The surface this nanobody covers on Plasmodium L-dopachrome isomerase is made mostly of loops. It takes in the end of a helix and the loop that follows, the target's N-terminus and its C-terminal tail, with a few other residues nearby.

The target sequence is: MPCCQVSTNINASDDDAKKALSQIENAISQVLGKPLGYIMSNLDYQKHMRFGGSHDGFCFVRVTSLGGINKSNNSSLADKITKILASTLNVKSERVFIEFKDCSAQNFAFNGSLFG

The starting nanobody is: QLQLVESGGGLVQAGGSLRLSCTASGSSNYMGWFRQGPGKEREFVAYIDVSTGSPYYADSVKGRFTISRDNAKNTLYLQMNSLKSEDTAVYYCAADSGGRFEYYVWGKGTRVTVSS

Co-folded model of the target and the binder:
């Protein structure tokens, strides 16, 4: 149940947004060992975002998962996701911020039931 | 409920080969192998889509390990070739629990020790 949410003020083309999300899902699957069918992602265009006093291109990413959130995996995903976004959205790597959240089974639900 | 029993672990010299087995007592959509080395976090090794037979591998084992499944025996295999000391770990069989898309059920593990 990994979930990756990308918020950005970069108005990406449909093709670039789809490419970014597909590549991010592949990276998550490869690092966490979660099947692609368990992964969800989105890219939200936010007309107004700031970081460091600037409106320059910026990405705020949230990665949530039931397990697999640890220093080793987070470091690998941070590197892969930053490179993907730099390549697909042309954002500077120093303007990509990523939050990783480990979530317990009781805090996720699917088809009306909790996982825990 | 779904239960997984691993076997085939042991002591092997670097460069050698070993084959792990995992017998499942029920059905699942995805089965895989994870491992935990001394003092390390559990990490992904390989998984297989049960319906299609499509395998997926972590970068660290790609080209050296092969995951496969015998549908008739409901048995998952991991063929490990060109073993390295870094492959020393307890290997865990994992499967999704009857269509619960991200929640893995885990076996007890089988120990693999690669000596130089």
């Amino acid at each position: 149940m990994p979930c990756c949410q990308v918020s950005t003020n970069i108005n990406a083309s449909d093709d670039d947004a789809k490419k970014a999300l597909s590549q991010i899902e592949n990276a998550i699957s490869q690092v966490l060992g979660k099947p692609l069918g368990y992964i969800m992602s989105n890219l939200d265009y936010q007309k107004h975002m700031r970081f460091g006093g600037s409106h320059d291109g910026f990405c705020f990413v949230r990665v949530t998962s039931l397990g697999g959130i640890n220093k080793s995996n987070n470091s690998s995903l941070a590197d892969k996701i930053t490179k993907i976004l730099a390549s697909t959205l042309n954002v500077k790597s120093e303007r990509v911020f990523i939050e990783f959240k480990d979530c317990s089974a009781q805090n996720f639900a699917f088809n009306g039931s909790l996982f825990g | 409920q779904l239960q997984l029993v691993e076997s085939g672990g042991g002591l092997v010299q670097a460069g050698g080969s070993l084959r792990l087995s995992c017998t499942a007592s029920g059905s699942s959509n995805y089965m895989g192998w994870f491992r935990q080395g001394p003092g390390k976090e559990r990490e992904f090794v390989a998984y297989i889509d049960v319906s299609t037979g499509s395998p997926y591998y972590a970068d660290s084992v790609k080209g050296r390990f092969t995951i496969s499944r015998d549908n008739a025996k409901n048995t998952l295999y991991l063929q490990m070739n060109s073993l390295k000391s870094e492959d020393t770990a307890v290997y865990y069989c994992a499967a999704d629990s009857g269509g619960r898309f991200e929640y893995y059920v885990w076996g007890k593990g089988t120990r693999v020790t690669v000596s130089s």

Residues are numbered sequentially along each chain, not by an antibody scheme. Every structure and binding outcome here is a prediction, with no experiment behind it. Each design swaps residues in the incumbent, the best binder so far, and its swaps carry forward only if it takes over that role.

Imagine a binder that differs from the start only by proline in place of Phe101. How would its affinity compare? It is predicted to be higher, and this design becomes the incumbent. Phenylalanine rests against the target's Tyr38 and Phe110. Proline keeps both contacts and adds a backbone-to-backbone hydrogen bond with the target's Met1. Because proline restricts its own backbone, it may hold the binder's loop in a shape that suits these aromatic neighbours.

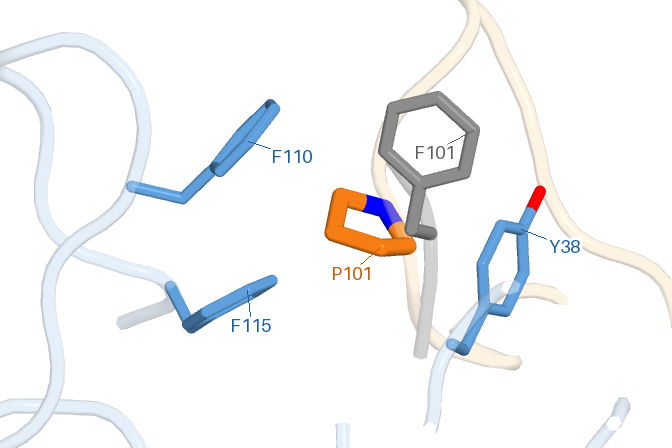
Proline (orange) in place of Phe101 (gray), with the target's Tyr38, Phe110 and Phe115 in blue. Here and below, any dashes link polar atoms that lie close in one sampled model; the text goes by what most predictions agree on, which may be fewer bonds.

Does leucine in place of both Arg100 and Pro101 help or hurt? It hurts predicted binding, so the incumbent stays. Arg100 hydrogen-bonds to the target's backbone at Leu114 and Phe115, which a leucine side chain cannot do. Leu100 instead takes over proline's partners, Tyr38 and Phe110, while Leu101 moves to Phe115 and lacks the bond to Met1. The binder's Gly99 gains a hydrogen bond to Tyr38, but its Glu102 leaves Phe115. The loop seems to settle less favorably, though neither swap can be blamed alone.

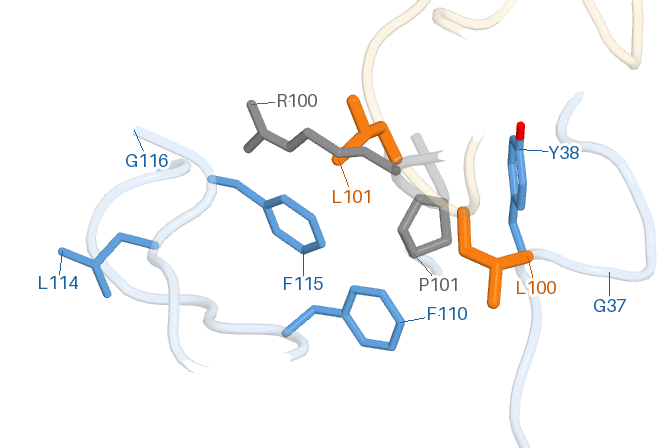
Leucines in place of Arg100 and Pro101, with the target's Tyr38, Phe110, Leu114 and Phe115.

Is binding tighter or looser with phenylalanine in place of Tyr30 and tryptophan in place of Arg100? It is predicted to be far looser. In the incumbent, Tyr30 lies against the target's Pro35 and Tyr38, and Arg100 bonds to the backbone of the target's tail. The new design cannot be placed reliably on the target, so there are no contacts to compare. The missing hydroxyl, the exchange of arginine for a bulky ring, or both could be responsible.

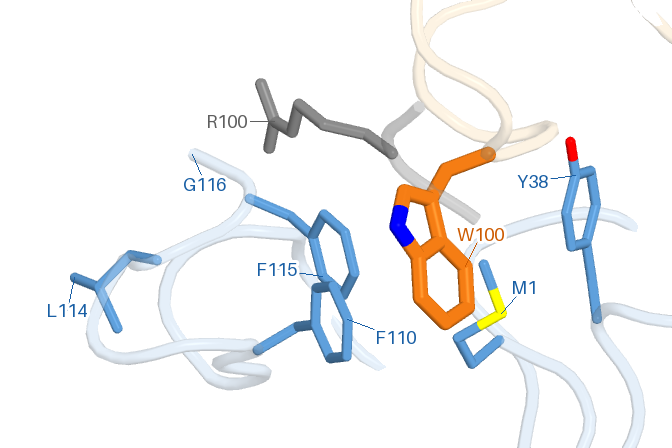
Tryptophan in place of Arg100, with the target's Tyr38, Phe110, Leu114 and Phe115.

Does arginine in place of Ser51, together with proline in place of Gly98, reduce affinity? Yes, predicted affinity falls. Neither position touches the target consistently before or after, so the contacts offer no explanation. One possibility is that the binder's loop needs a backbone shape that glycine allows and proline does not.

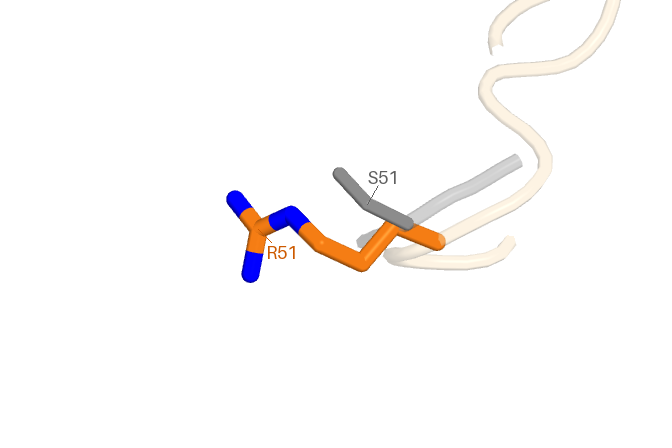
Arginine in place of Ser51, with no target residue close enough to be drawn.

Suppose the only change is tryptophan in place of Tyr30. How would affinity compare? It is predicted to be lower than the incumbent's. Tyrosine spans the target's Pro35 and Tyr38, whereas tryptophan keeps only Pro35. The binder's Arg100 also loses its hydrogen bond to the target's Leu114. The larger ring probably fits this spot less well.

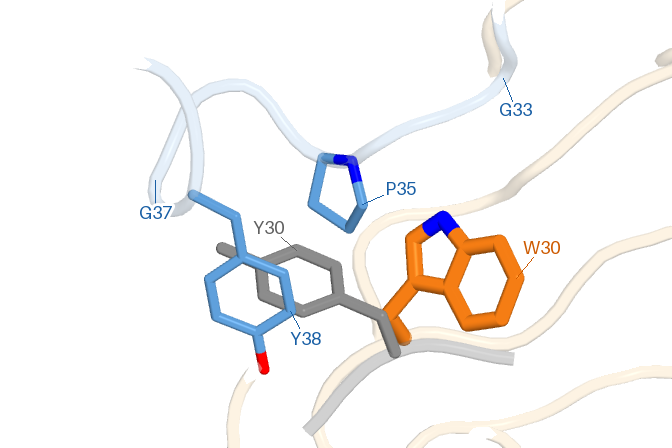
Tryptophan in place of Tyr30, with the target's Gly33, Pro35, Gly37 and Tyr38.

Does aspartate in place of Glu102 help or hurt? It helps predicted binding, and Asp102 joins Pro101 in the incumbent. Glutamate forms a salt bridge with the target's Lys34, touches Lys34, Leu66 and Phe115, and hydrogen-bonds to the backbone of Met1. Aspartate, one carbon shorter, keeps the salt bridge and the packing against Lys34 and Phe115 but gives up the rest. Those losses do not explain a gain. Perhaps the shorter side chain presents its charge with less flexibility to surrender on binding.

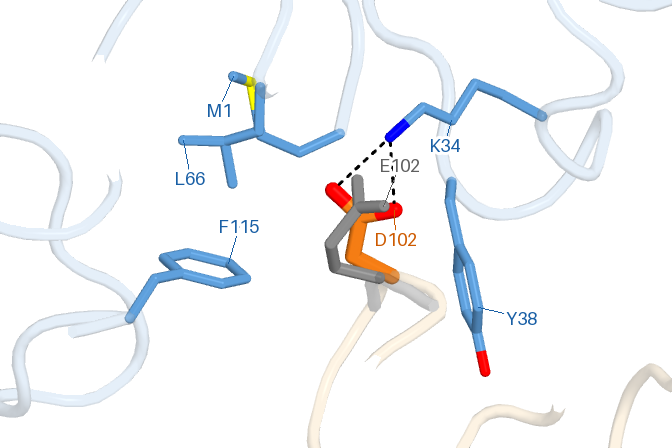
Aspartate in place of Glu102, with the target's Met1, Lys34, Leu66 and Phe115.

Tighter or looser with valine in place of Tyr103? Looser, by prediction. Tyrosine lies over the target's Gly33 and Pro35 and hydrogen-bonds to the Gly33 backbone, while valine touches the target's Phe115 instead. Its neighbours in the binder shift too: Arg100 and Pro101 stop packing against Phe115, and the hydrogen bond to the target's Met1 passes from Pro101 to Asp102. A short, branched side chain seems unable to cover the patch that the ring does.

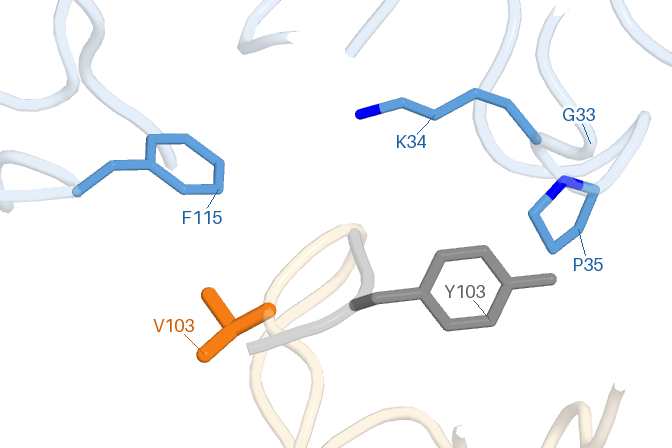
Valine in place of Tyr103, with the target's Gly33, Lys34, Pro35 and Phe115.

Does asparagine in place of Asp96 reduce affinity? Yes, it is predicted to. Aspartate sits against the target's Tyr38 and hydrogen-bonds to it, but asparagine only grazes it. The two side chains are nearly the same size, which suggests that the charged carboxylate matters, probably as a stronger acceptor for the tyrosine hydroxyl.

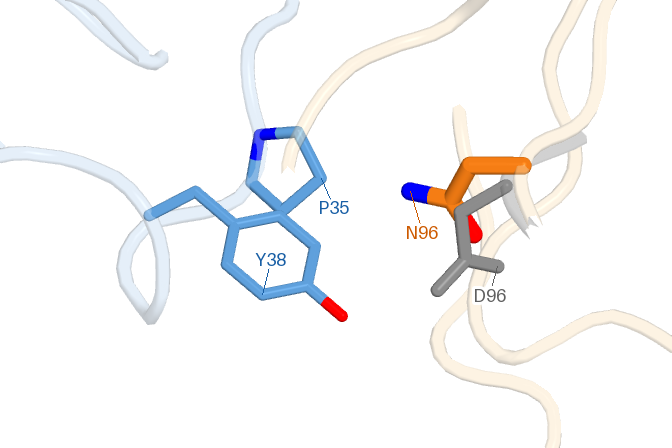
Asparagine in place of Asp96, with the target's Pro35 and Tyr38.

Picture the incumbent with asparagine in place of Tyr47 and leucine in place of Tyr103. Where would its affinity stand? Far lower, the prediction says. Tyr47 covers the target from Gly33 to Pro35 and hydrogen-bonds to Ser29 and the Leu36 backbone. Asparagine hardly reaches that loop, and Leu103 makes no lasting contact. The binder's Asp59 also loses its bond to the target's Gln30, although Asp102 picks up the target's Leu66. Taking both rings off the same loop is the likely cause, but their shares cannot be separated.

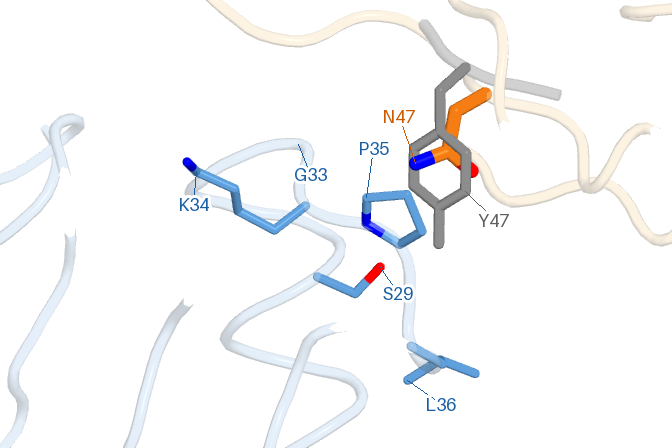
Asparagine in place of Tyr47, with the target's Ser29 and Gly33 through Leu36.

Does glutamine in place of Tyr30 help or hurt? It hurts predicted binding badly. Tyrosine presses against the target's Pro35 and Tyr38, and with glutamine no dependable bound arrangement emerges. Aromatic faces pair well with proline and tyrosine rings, so a flexible polar side chain is plausibly a poor substitute.

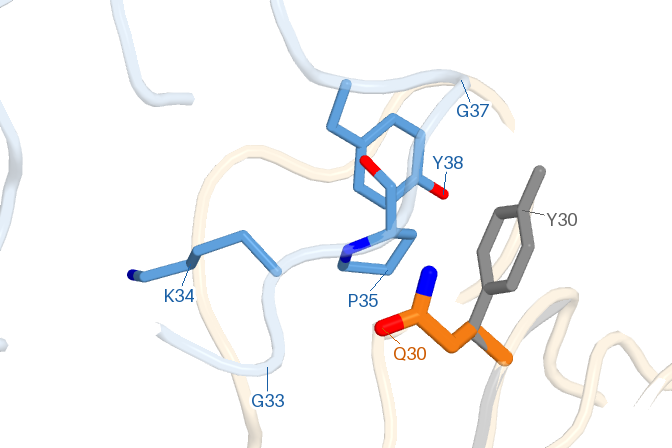
Glutamine in place of Tyr30, laid onto the incumbent's pose, with the target's Pro35, Gly37 and Tyr38.

Is the grip tighter or looser with histidine in place of Arg100 and isoleucine in place of Asp102? It is modelled as far looser. Histidine still touches the target's Phe115 but lacks arginine's bond to its backbone. Isoleucine meets the target's Met1, Leu66 and Phe115, yet cannot form the salt bridge with Lys34. The binder's Pro101 and Tyr103 lose their hydrogen bonds to the target as well. Added nonpolar contact apparently does not repay the combined polar losses.

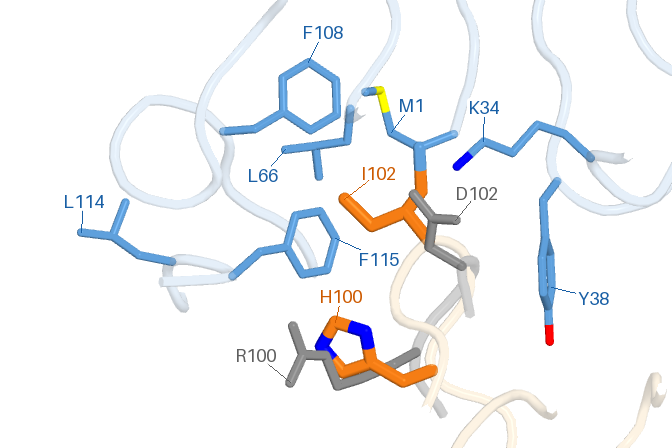
Histidine in place of Arg100 and isoleucine in place of Asp102, with the target's Met1, Lys34, Leu66 and Phe115.

Does tyrosine in place of Asp96 cost the binder affinity? Yes, computed affinity drops. The new ring reaches the target's Pro35 as well as Tyr38, but the hydrogen bond to Tyr38 is gone, and the binder's Tyr103 no longer rests on Pro35. Asparagine loses the same bond, which strengthens the inference that it matters.

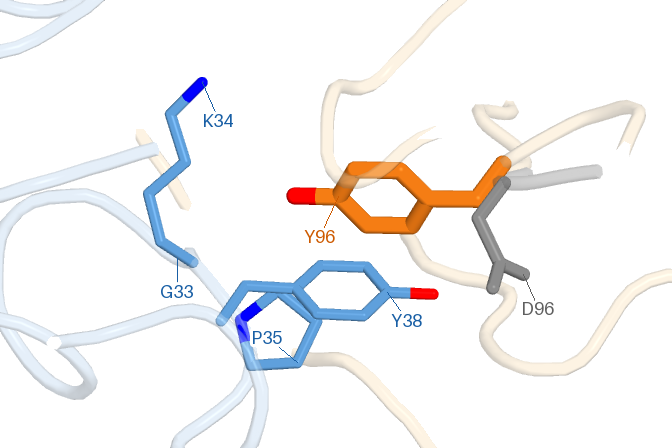
Tyrosine in place of Asp96, with the target's Gly33, Lys34, Pro35 and Tyr38.

Imagine phenylalanine in place of Tyr103 and asparagine in place of Tyr104. How would affinity compare? It is predicted to be higher, and both swaps join Pro101 and Asp102 in the incumbent. Phe103 stays on the target's Pro35 but gives up tyrosine's packing and hydrogen bond at Gly33. Position 104 has no consistent contact on either side of this comparison, and the binder's Asp102 stops packing against the target's Lys34 while keeping the salt bridge. The contacts do not account for the gain, and neither swap can claim it alone, but the hydroxyl at 103 appears dispensable.

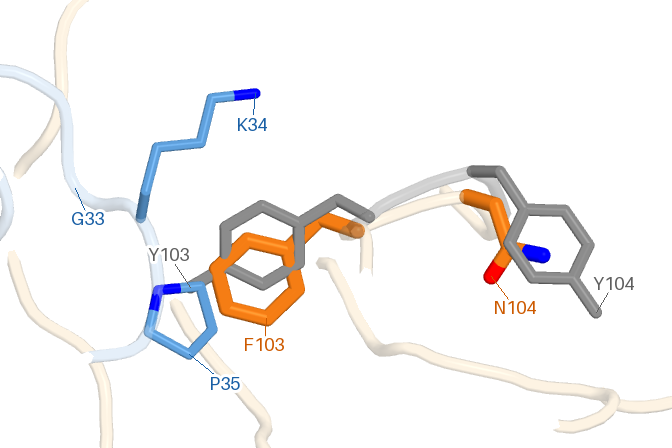
Phenylalanine in place of Tyr103 and asparagine in place of Tyr104, with the target's Gly33, Lys34 and Pro35.

In this setting, does glutamate in place of Asp102 help or hurt? It is predicted to hurt. Glutamate keeps touching the target's Phe115 but here makes no salt bridge with Lys34. The binder's Arg100 also lets go of Phe115, and its Asn29 loses a hydrogen bond to the target's Tyr38. Since aspartate wins whether or not glutamate forms the bridge, side-chain length seems to matter in its own right.

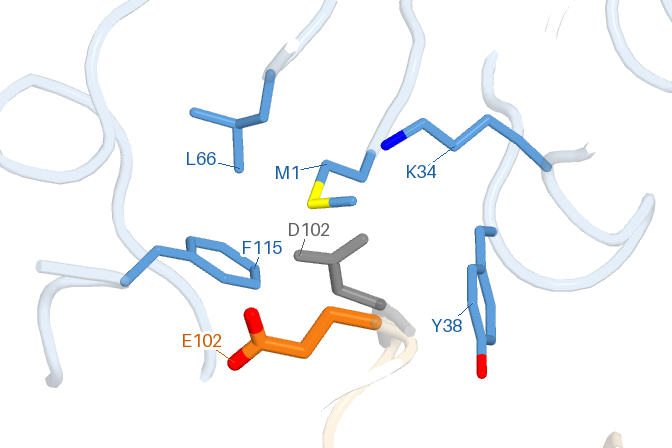
Glutamate in place of Asp102, with the target's Lys34, Tyr38 and Phe115.

Tighter or looser with phenylalanine in place of Pro101? Far looser, as computed. Both residues touch the target's Tyr38, Phe110 and Phe115, and the only visible loss is the packing of the binder's Arg100 against Phe115. That is little to explain so large a drop. The incumbent no longer shows proline's bond to the target's Met1, so control of loop shape is the likelier source of its advantage.

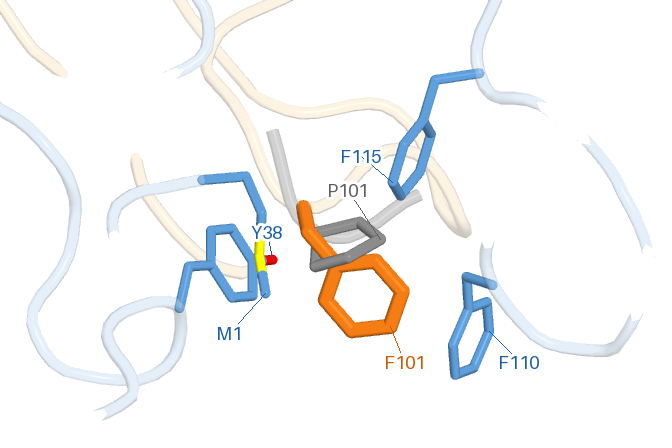
Phenylalanine in place of Pro101, with the target's Met1, Tyr38, Phe110 and Phe115.

Does tryptophan in place of Pro101 reduce affinity? Yes, and the predicted loss is large. Tryptophan meets the same aromatic target residues as proline, but the binder's Asn29 loses its bond to the target's Tyr38, and its Tyr56 comes away from the target's Leu36. Again, a big ring seems able to supply proline's packing without holding the rest of the binder as well.

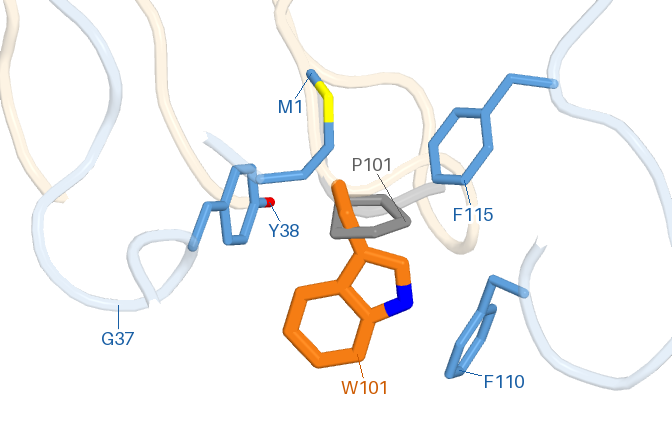
Tryptophan in place of Pro101, with the target's Tyr38, Phe110 and Phe115.

Consider aspartate in place of Tyr30 with isoleucine in place of Asp102. How would this design's affinity compare? It is predicted to be far lower, and no trustworthy placement on the target emerges. The swaps remove both the ring that meets the target's Pro35 and Tyr38 and the charge that pairs with its Lys34. Either loss could contribute.

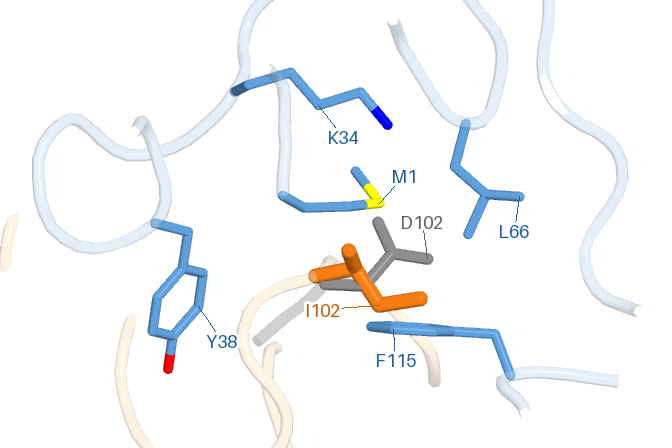
Isoleucine in place of Asp102, laid onto the incumbent's pose, with the target's Met1, Lys34, Leu66 and Phe115.

The best design in the series therefore carries Pro101, Asp102, Phe103 and Asn104. Its predicted binding is far better than the start's, and its interface is modelled with moderate confidence.

Its sequence is: QLQLVESGGGLVQAGGSLRLSCTASGSSNYMGWFRQGPGKEREFVAYIDVSTGSPYYADSVKGRFTISRDNAKNTLYLQMNSLKSEDTAVYYCAADSGGRPDFNVWGKGTRVTVSS

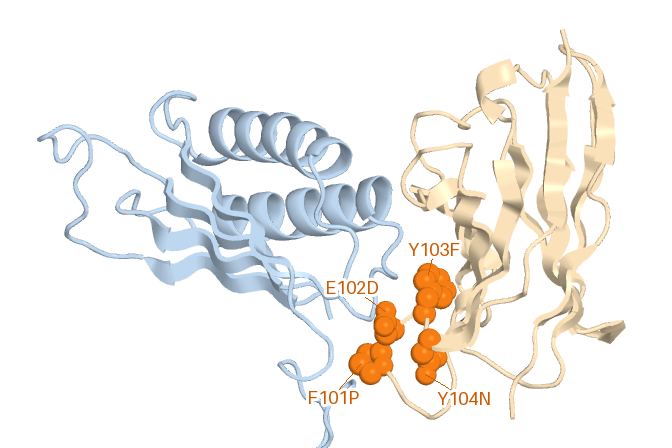
The whole final complex, with the target pale blue, the binder pale orange and the side chains that differ from the start as orange spheres.

The predictions favor a binder that lays aromatic rings over the target's loop from Gly33 to Tyr38. The binder's Tyr30 meets Pro35 and Tyr38, its Tyr47 combines packing with hydrogen bonds, and a ring at 103 covers Pro35. The binder's Phe34, Glu41, Phe44, Tyr56 and Asp59 widen the footprint, and its Asn29 bonds to Tyr38, though no swap tests these positions.

In the binder's long loop, the predictions favor aspartate at 96 for the target's Tyr38, arginine at 100 for the backbone of the target's tail, proline at 101 against the aromatic cluster, and the short acid Asp102 for Lys34. The case for arginine is less direct, since it is never swapped alone. They disfavor replacing Tyr30, putting large rings at 101, trading the rings at 47 and 103 for smaller nonaromatic side chains, and giving up the charges at 96, 100 and 102 for extra bulk or nonpolar contact.